# Design review: an antibody Fv against the Rho N-terminal domain

The binder covers a mostly helical surface on the N-terminal domain of Rho termination factor from Clostridiaceae. The surface takes in a short loop, its flanking helices and a helix near the domain's C-terminus, with small hydrophobic patches set among lysines and arginines.

Target sequence: MTNDEIYKRIIVMTSVKGAIAYIKTCDIKKSDLSKLCKRYNINIVEGKATKEEIIDRFVKETLGVKLRKKAINKYNTK

Starting Fv: VH: EVQLVESGGGLVQPGGSLRLSCAASGFTFSDFEMNWVRQAPGKGLEWVGEIFNKLYGYTTHYAESVKGRFTISRDDSKNSLYLQMNSLKTEDTAVYYCARIVPSDVIILNEDWLSDPWGQGTTVTVSS VL: DIVMTQTPLSLSVTPGQPASISCKSSQSLVLFNGIIALNWVLQKPGQSPQRLIYEASNRDSGVPDRFSGSGSGTDFTLKISRVEAEDVGVYYCMQDYSGYTFGQGTKLEIK

Predicted structure:
Amino acid sequence: MTNDEIYKRIIVMTSVKGAIAYIKTCDIKKSDLSKLCKRYNINIVEGKATKEEIIDRFVKETLGVKLRKKAINKYNTK
Amino acid sequence: EVQLVESGGGLVQPGGSLRLSCAASGFTFSDFEMNWVRQAPGKGLEWVGEIFNKLYGYTTHYAESVKGRFTISRDDSKNSLYLQMNSLKTEDTAVYYCARIVPSDVIILNEDWLSDPWGQGTTVTVSS
Amino acid sequence: DIVMTQTPLSLSVTPGQPASISCKSSQSLVLFNGIIALNWVLQKPGQSPQRLIYEASNRDSGVPDRFSGSGSGTDFTLKISRVEAEDVGVYYCMQDYSGYTFGQGTKLEIK
């Protein structure tokens, strides 16, 4: 699964916890996660972060931001 | 009407195995994460584990007390949730509940996502 | 696992009097988006559990306004302003931050 395919699958999810759990089952290298972070302007020092910390940060900064925006809009229209 | 009906409970010896089932109806089962929760006689509620849906690759998580012994699975074509219990211990004696629990980090998509229905439970007794 | 600790474990209350239940978590339950992953669940005698409060302070539909939840981080409180006979049961706090963990439960009885 390519880096773009992982991002595309994650971004349609509705749960940050589910997305983190899913990526942990993927056969993705720490270096590939760092490349994803770089592509999406997420500042990570690869040598100082664990793979789990990078996964957590990547999902929160991508899917997490999208879901927070979506939740605010839904509640404001009620 | 949302219904969750557990079955498969019974008496089993320590070290034995048992498989529980939960039949779901009244909602789109394949859209939801599902959970097992248990309650030992006269004791409180204890989460056993969860299984996510197909979008999340059916990933599972377990309470530390059951890791390596219990396996949660589901069959979306049968609207069914399963709990395979191996290496049973006397402390596994409990009523086992099937539950649709929507965690706080999930976006509410419709009215089904506003409630956490539970089944009536099935009793497992682990005794020599 | 996140440990949830409830106090007291038992309450005996005169009808019409207030009740308060404390719940402490072993780590913060504040999600990245500011939502608090803390719920209050009631199990009435002979019934399956039912959620009362979600996100620490939001009442579920049909829950009387005499029930209120408060707290953030690691310290949470459920208050019942005027206890009624129908409030009898066991109250659990439950975290959904990482997996799910219930407190030990607080049995509420009428004195």

All structures and binding effects described here are computed, and none has been measured. Residues are numbered sequentially along each chain.

At the start, heavy-chain CDR-H2 lies over target R9, M13 and G18, while CDR-H3 reaches from target T14 and K17 across to L67 and A71. Light-chain CDR-L1 meets target V16, G64 and R68. Each step alters the parent sequence, meaning the best design so far, and its replacements carry forward only if the variant ranks higher.

## 1. Heavy-chain L55Q/L109E

Heavy-chain L55 rests against target M13 and hydrogen-bonds through its backbone to R9, while heavy-chain L109 touches target T14. With both replaced, predicted affinity falls. The variant has no reliable pose. Lost hydrophobic contact is a possible cause, but the two replacements cannot be judged separately.

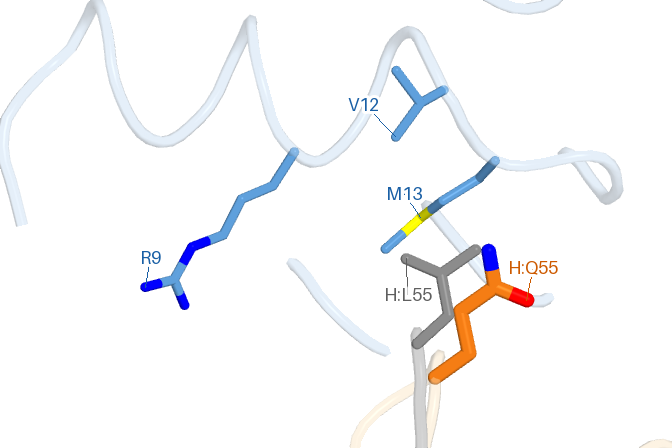
Heavy-chain L55Q, with the old side chain in gray, the new one in orange and target R9, V12 and M13 in blue. The close-ups each come from a single predicted structure, whose polar contacts are dashed; the text goes by what most predictions agree on, which may be fewer bonds.

## 2. Heavy-chain I108Q and light-chain D96E

Both original residues make backbone hydrogen bonds, heavy-chain I108 to target K74 and light-chain D96 to target K17. The variant ranks lower. Its placement is too uncertain to show whether those bonds survive.

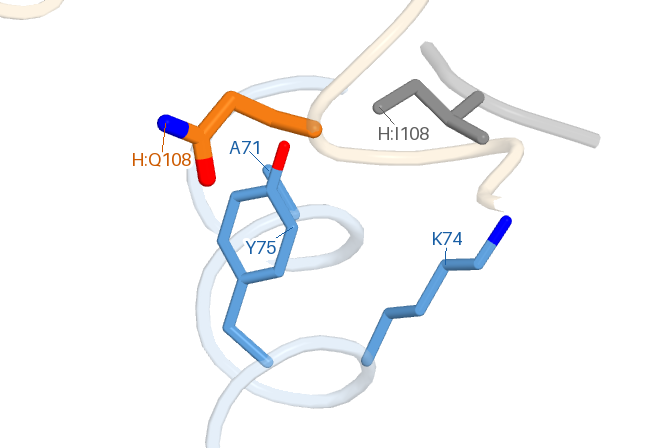
Heavy-chain I108Q, overlaid on the parent pose beside target A71, K74 and Y75.

## 3. Heavy-chain Y56F/D105G

Heavy-chain Y56 nestles against target M13, S15, G18 and A19 and hydrogen-bonds to T14 and S15. Heavy-chain D105 bonds to target S15 and the backbone of V16 and K17. This design is predicted to bind more weakly. No dependable pose emerges, but both replacements remove hydrogen-bonding groups, which may account for the loss.

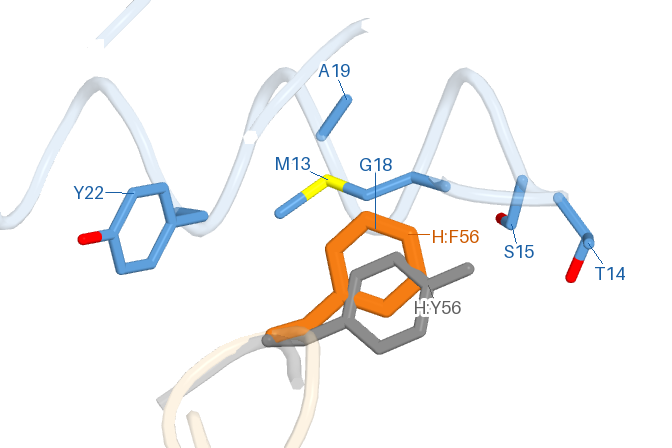
Heavy-chain Y56F, overlaid on the parent pose near target M13, T14, S15 and G18.

## 4. Heavy-chain L55V/G57A and light-chain F32M

Heavy-chain L55 covers target M13, heavy-chain G57 grazes target R9 and Y22, and light-chain F32 lies against target V16, K60 and G64. Predicted affinity falls. Without a trustworthy model of the complex, the cause stays open.

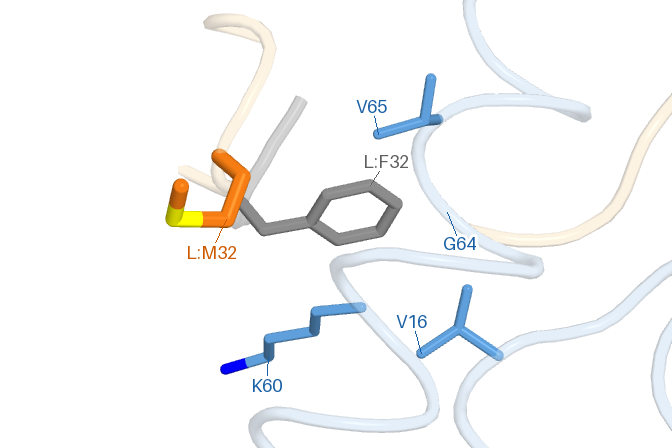
Light-chain F32M, overlaid on the parent pose by target V16, K60, G64 and V65.

## 5. Heavy-chain Y56R/V106W

Heavy-chain Y56 and V106 both touch target S15. The pair of replacements ranks lower, with no settled pose. Arginine may be unwelcome on this basic surface, or tryptophan may crowd the target loop.

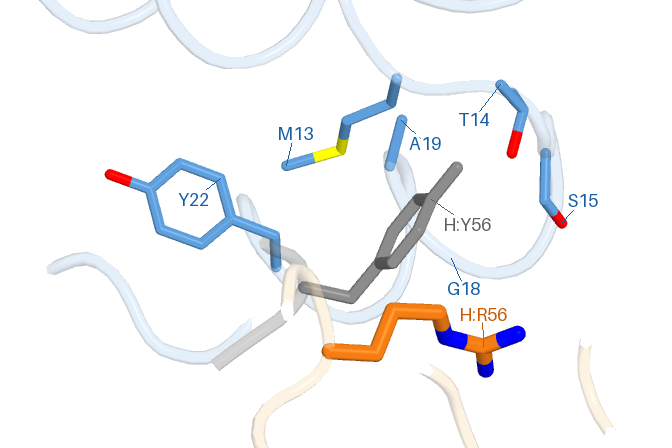
Heavy-chain Y56R among target M13, T14, S15, G18 and A19.

## 6. Heavy-chain K54Q/I107F and light-chain N33Y

The backbone of heavy-chain K54 bonds to target R9. Heavy-chain I107 touches target L67 and A71 and pairs backbones with T14, while light-chain N33 contacts target R68. Predicted affinity rises, and all three replacements enter the parent sequence.

Heavy-chain Q54 keeps the bond to target R9. Heavy-chain F107 adds target K70, though its T14 bond is absent here. Light-chain Y33 retains target R68 and spreads onto V16 and G64. Elsewhere, heavy-chain L109 leaves target T14 and light-chain F32 leaves target V16. Broader coverage by the new rings plausibly outweighs these losses.

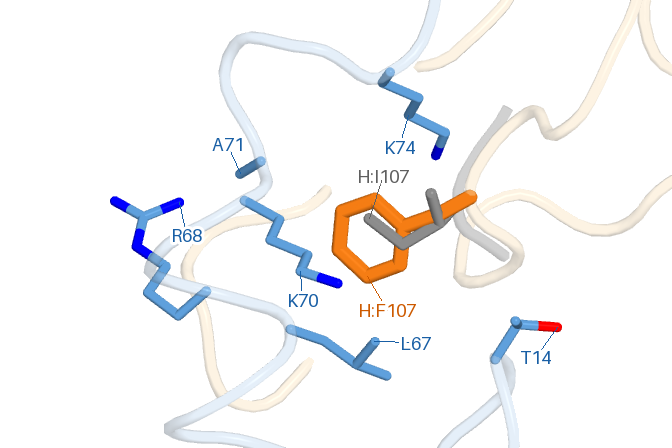
Heavy-chain I107F against target L67, K70, A71 and K74.

## 7. Heavy-chain P103S/I108L

In the parent sequence, heavy-chain P103 only brushes target K17, and heavy-chain I108 leans on target K74 and Y75. The variant ranks higher, so both replacements are kept.

Heavy-chain S103 now hydrogen-bonds to target K17, which a proline side chain cannot do. This may explain the gain, since heavy-chain L108 scarcely reaches target K74 and heavy-chain Y56 loses a bond to target T14.

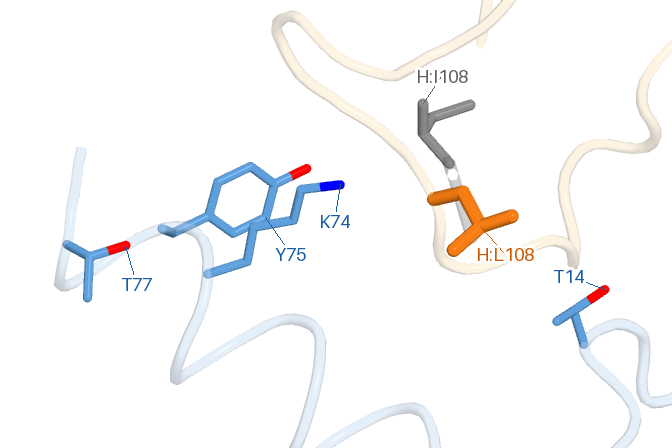
Heavy-chain I108L near target T14, K74, Y75 and T77.

## 8. Heavy-chain L55K/S103E/N110L

Heavy-chain L55 sits on target V12 and M13, heavy-chain S103 bonds to target K17, and heavy-chain N110 has no steady partner. Predicted affinity falls sharply. No reliable pose is available, although a lysine near target R9 could both repel it and weaken hydrophobic packing.

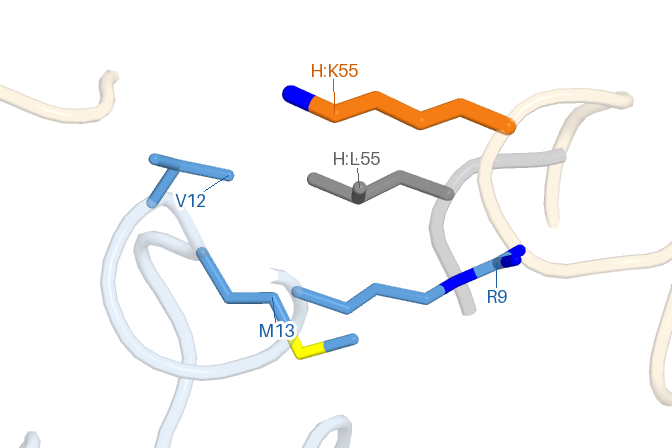
Heavy-chain L55K, overlaid on the parent pose beside target R9, V12 and M13.

## 9. Heavy-chain Y56I and light-chain Y33W

Heavy-chain Y56 bonds to the backbone of target T14 and S15, and light-chain Y33 covers target G64 and R68. The result ranks far lower and cannot be placed with confidence. Isoleucine lacks tyrosine's ring and hydroxyl, and tryptophan adds bulk; either could contribute.

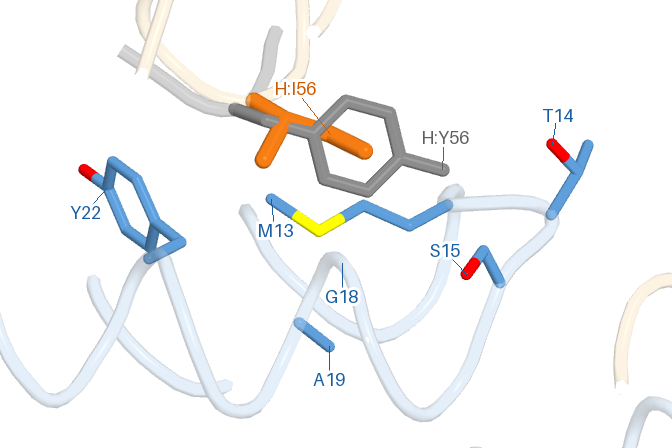
Heavy-chain Y56I facing target M13, T14, S15 and G18.

## 10. Heavy-chain F52Y/D105Y

Heavy-chain F52 lies over target G18, while heavy-chain D105 bonds to target S15, V16 and K17. The variant is predicted to bind much more weakly, and its pose is unresolved. Aspartate suits the exposed backbone amides at the start of a helix, so tyrosine probably breaks a useful cap.

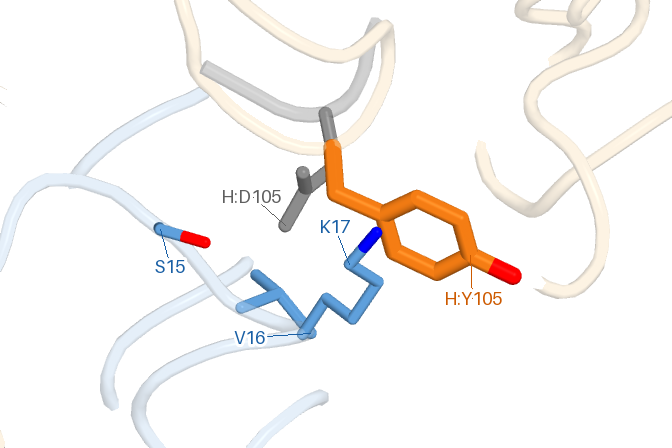
Heavy-chain D105Y at target S15, V16 and K17.

## 11. Heavy-chain Q54K/Y56D

Heavy-chain Q54 bonds through its backbone to target R9, and heavy-chain Y56 spans target M13, S15, G18 and A19. Predicted affinity falls.

Heavy-chain D56 still bonds to target T14 and S15 but no longer covers G18 and A19, and heavy-chain K54 hardly meets target R9. Neighbours gain contacts with target T14, yet heavy-chain L55 loses target M13 and heavy-chain S103 loses its bond to target K17. Hydrogen bonding alone seems a poor substitute for the ring.

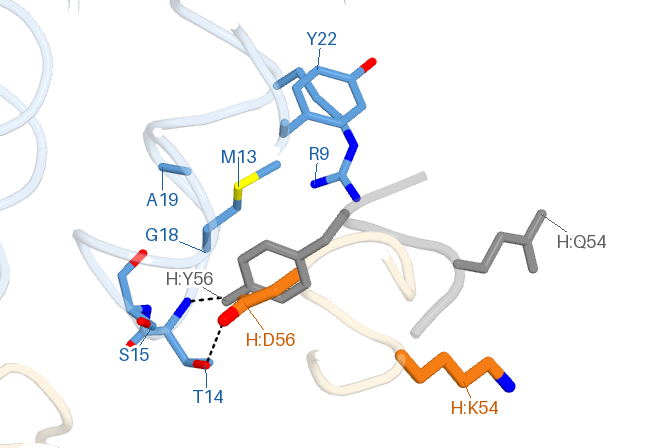
Heavy-chain Q54K/Y56D with target R9, M13, T14, S15 and G18.

## 12. Heavy-chain Y56T/F107Y/E111Q

Heavy-chain Y56 holds the target loop's backbone, heavy-chain F107 touches target L67 and A71, and heavy-chain E111 has no consistent contact. This combination ranks lower.

Heavy-chain T56 keeps only target M13 and G18, and heavy-chain Q54 and L55 lose their bonds to target R9. Contacts at the other two replaced positions are unchanged, so a loosened CDR-H2 is the likeliest explanation, despite some new packing elsewhere.

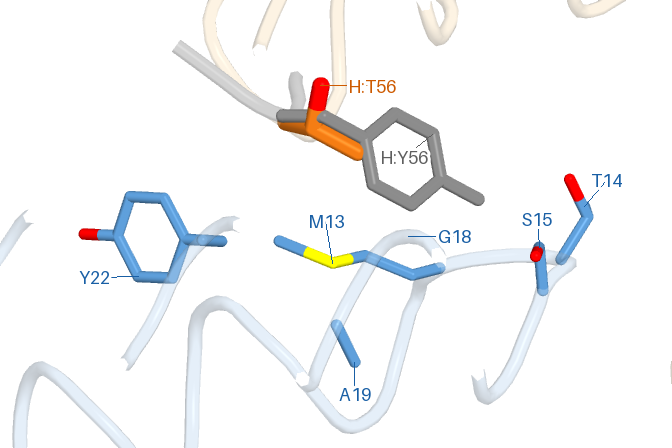
Heavy-chain Y56T beside target M13, T14, S15 and G18.

## 13. Heavy-chain L55A/F107I

Heavy-chain L55 contacts target R9, V12 and M13, and heavy-chain F107 rests on target L67 and A71. The design is predicted to bind more weakly.

Heavy-chain A55 merely skims target M13 and Y22, whereas heavy-chain I107 keeps both partners. The bond from heavy-chain S103 to target K17 also disappears. Alanine appears too short for its patch, though the lost ring may matter too.

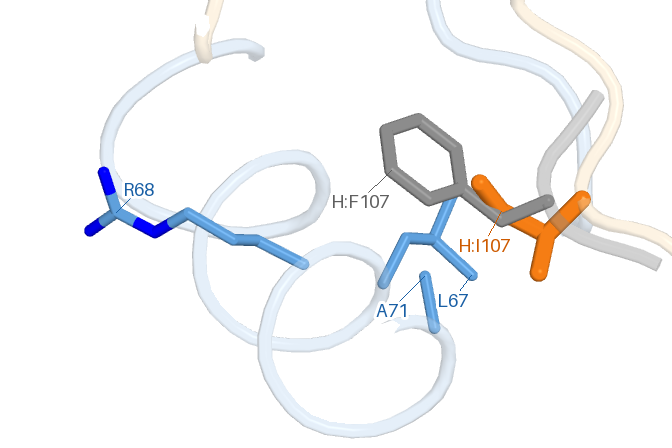
Heavy-chain F107I against target L67, R68 and A71.

## 14. Heavy-chain L109E and light-chain I36T

Heavy-chain L109 makes glancing contact with target K74, and light-chain I36 has no stable target partner. Predicted affinity rises, and both replacements join the parent sequence.

Heavy-chain E109 forms a salt bridge with target K70, while light-chain T36 remains without steady contact. Charge pairing is the likely benefit. The same glutamate ranks lower in step 1, where it comes with heavy-chain L55Q in a different parent sequence, so a losing combination need not condemn each of its parts.

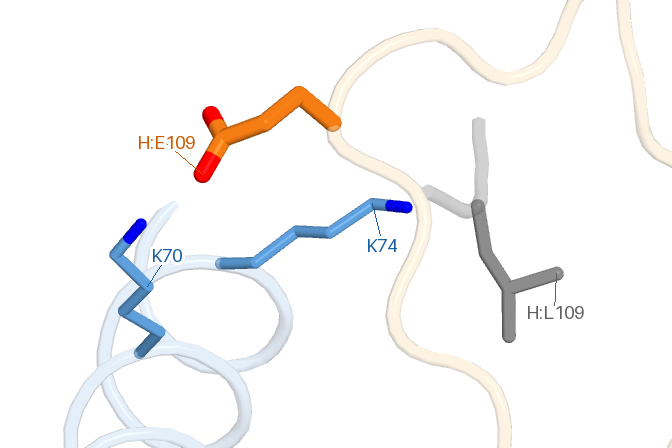
Heavy-chain L109E near target K70 and K74, with the old binder overlaid on the new pose.

## 15. Heavy-chain F107I/E109L

Heavy-chain F107 now pairs backbones with target T14 and covers L67, K70, A71 and K74, while heavy-chain E109 bridges to target K70. With both starting residues restored, the design ranks lower.

Heavy-chain I107 loses target K74, and heavy-chain L109 touches target K70 without a salt bridge. Shorter reach and lost charge pairing may both count.

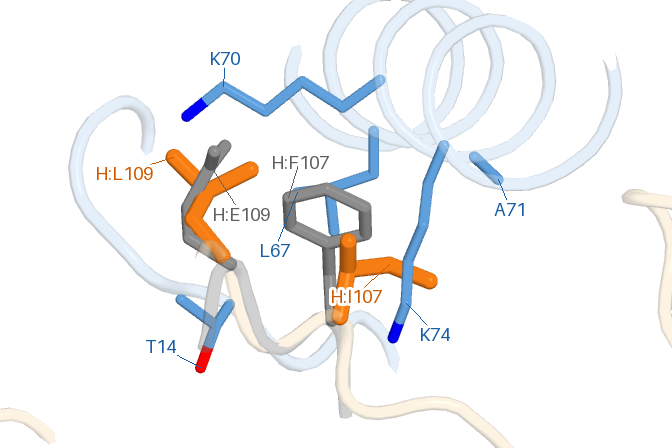
Heavy-chain F107I/E109L with target T14, L67, K70, A71 and K74.

## 16. Heavy-chain F107W/L108I and light-chain Y33F

Heavy-chain F107 lies along the target helix from L67 to K74, heavy-chain L108 bonds through its backbone to target K74, and light-chain Y33 leans on target R68. Predicted affinity falls steeply.

Heavy-chain W107 keeps the same partners, but heavy-chain I108 loses the bond and light-chain F33 only grazes target V16 and R68. These modest changes do not fully explain so large a drop.

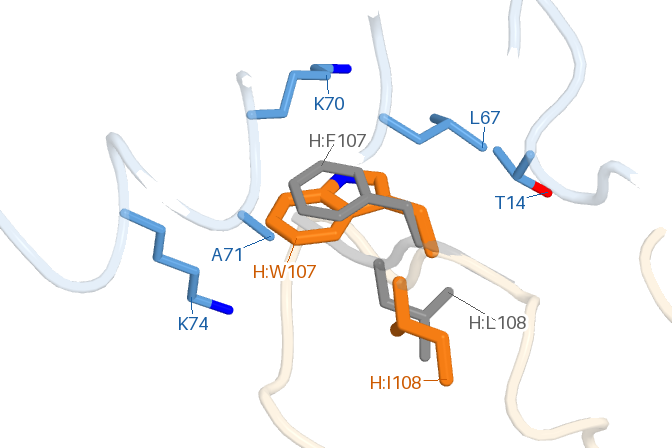
Heavy-chain F107W/L108I beside target T14, L67, K70, A71 and K74.

## 17. Heavy-chain F107T/E111Y and light-chain F32H

Heavy-chain F107 links target T14 to the helix around A71, heavy-chain E111 now forms a salt bridge with target K78, and light-chain F32 touches target V16 and G64. The variant ranks far lower.

Heavy-chain T107 retains only target L67 and K70, and heavy-chain Y111 has no steady partner. Light-chain H32 gains hydrogen bonds to target R68 and light-chain Y33 packs more widely, apparently too little to offset the CDR-H3 losses.

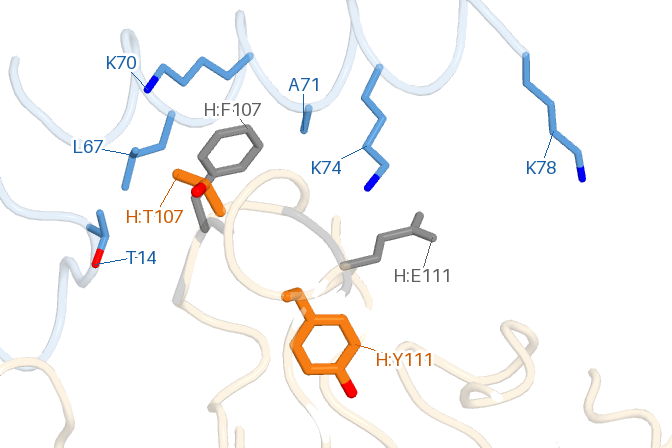
Heavy-chain F107T/E111Y with target T14, L67, K70, A71, K74 and K78.

## 18. Heavy-chain F52A/D105H and light-chain F32Y

Heavy-chain F52 covers target G18, heavy-chain D105 caps the target helix at V16 and K17, and light-chain F32 meets target V16 and G64. This design is predicted to bind far more weakly. No credible pose results. Loss of the aspartate would fit steps 3 and 10, though the other replacements may contribute.

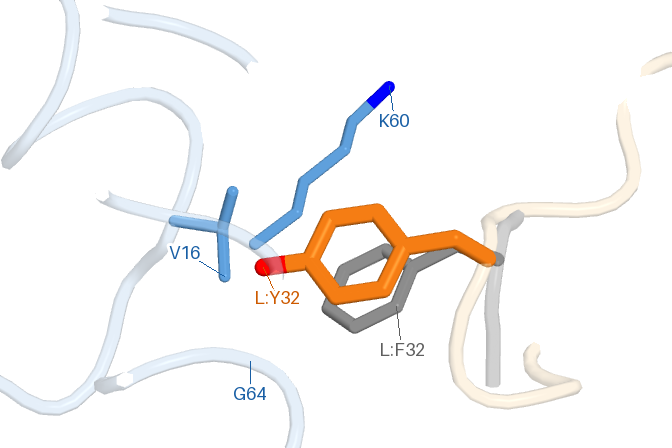
Light-chain F32Y, overlaid on the parent pose by target V16, K60 and G64.

## The resulting design

The best design comes from step 14 and carries heavy-chain K54Q/P103S/I107F/I108L/L109E and light-chain N33Y/I36T. It ranks far higher than the start, and its interface is predicted with moderate confidence.

Final Fv: VH: EVQLVESGGGLVQPGGSLRLSCAASGFTFSDFEMNWVRQAPGKGLEWVGEIFNQLYGYTTHYAESVKGRFTISRDDSKNSLYLQMNSLKTEDTAVYYCARIVSSDVFLENEDWLSDPWGQGTTVTVSS VL: DIVMTQTPLSLSVTPGQPASISCKSSQSLVLFYGITALNWVLQKPGQSPQRLIYEASNRDSGVPDRFSGSGSGTDFTLKISRVEAEDVGVYYCMQDYSGYTFGQGTKLEIK

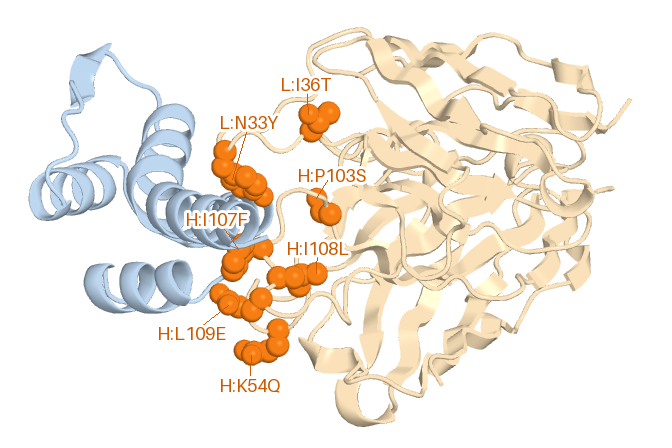
The final complex, with the target in pale blue, the binder in pale orange and side chains that differ from the start as orange spheres.

## What this target wants from a binder

Every step combines replacements, so preferences at single positions are inferences.

Around the target loop, the predictions favor heavy-chain L55 for hydrophobic contact with target M13, and heavy-chain Y56 for a ring over target G18 and A19 plus hydrogen bonds to the loop backbone. At the start of the next helix, they favor a small acidic cap, heavy-chain D105, with heavy-chain S103 as a polar partner for target K17.

Toward the target's C-terminus, they favor phenylalanine at heavy-chain 107 against target L67, K70, A71 and K74, and glutamates at heavy-chain 109 and 111 opposite target K70 and K78. Light-chain F32 and Y33 supply aromatic cover for target V16, G64 and R68.

The predictions argue against replacing heavy-chain Y56 or D105, or making heavy-chain L55 smaller or more polar. Bulk alone is no guide: variants with isoleucine, threonine, tyrosine or tryptophan in place of heavy-chain F107 all rank lower.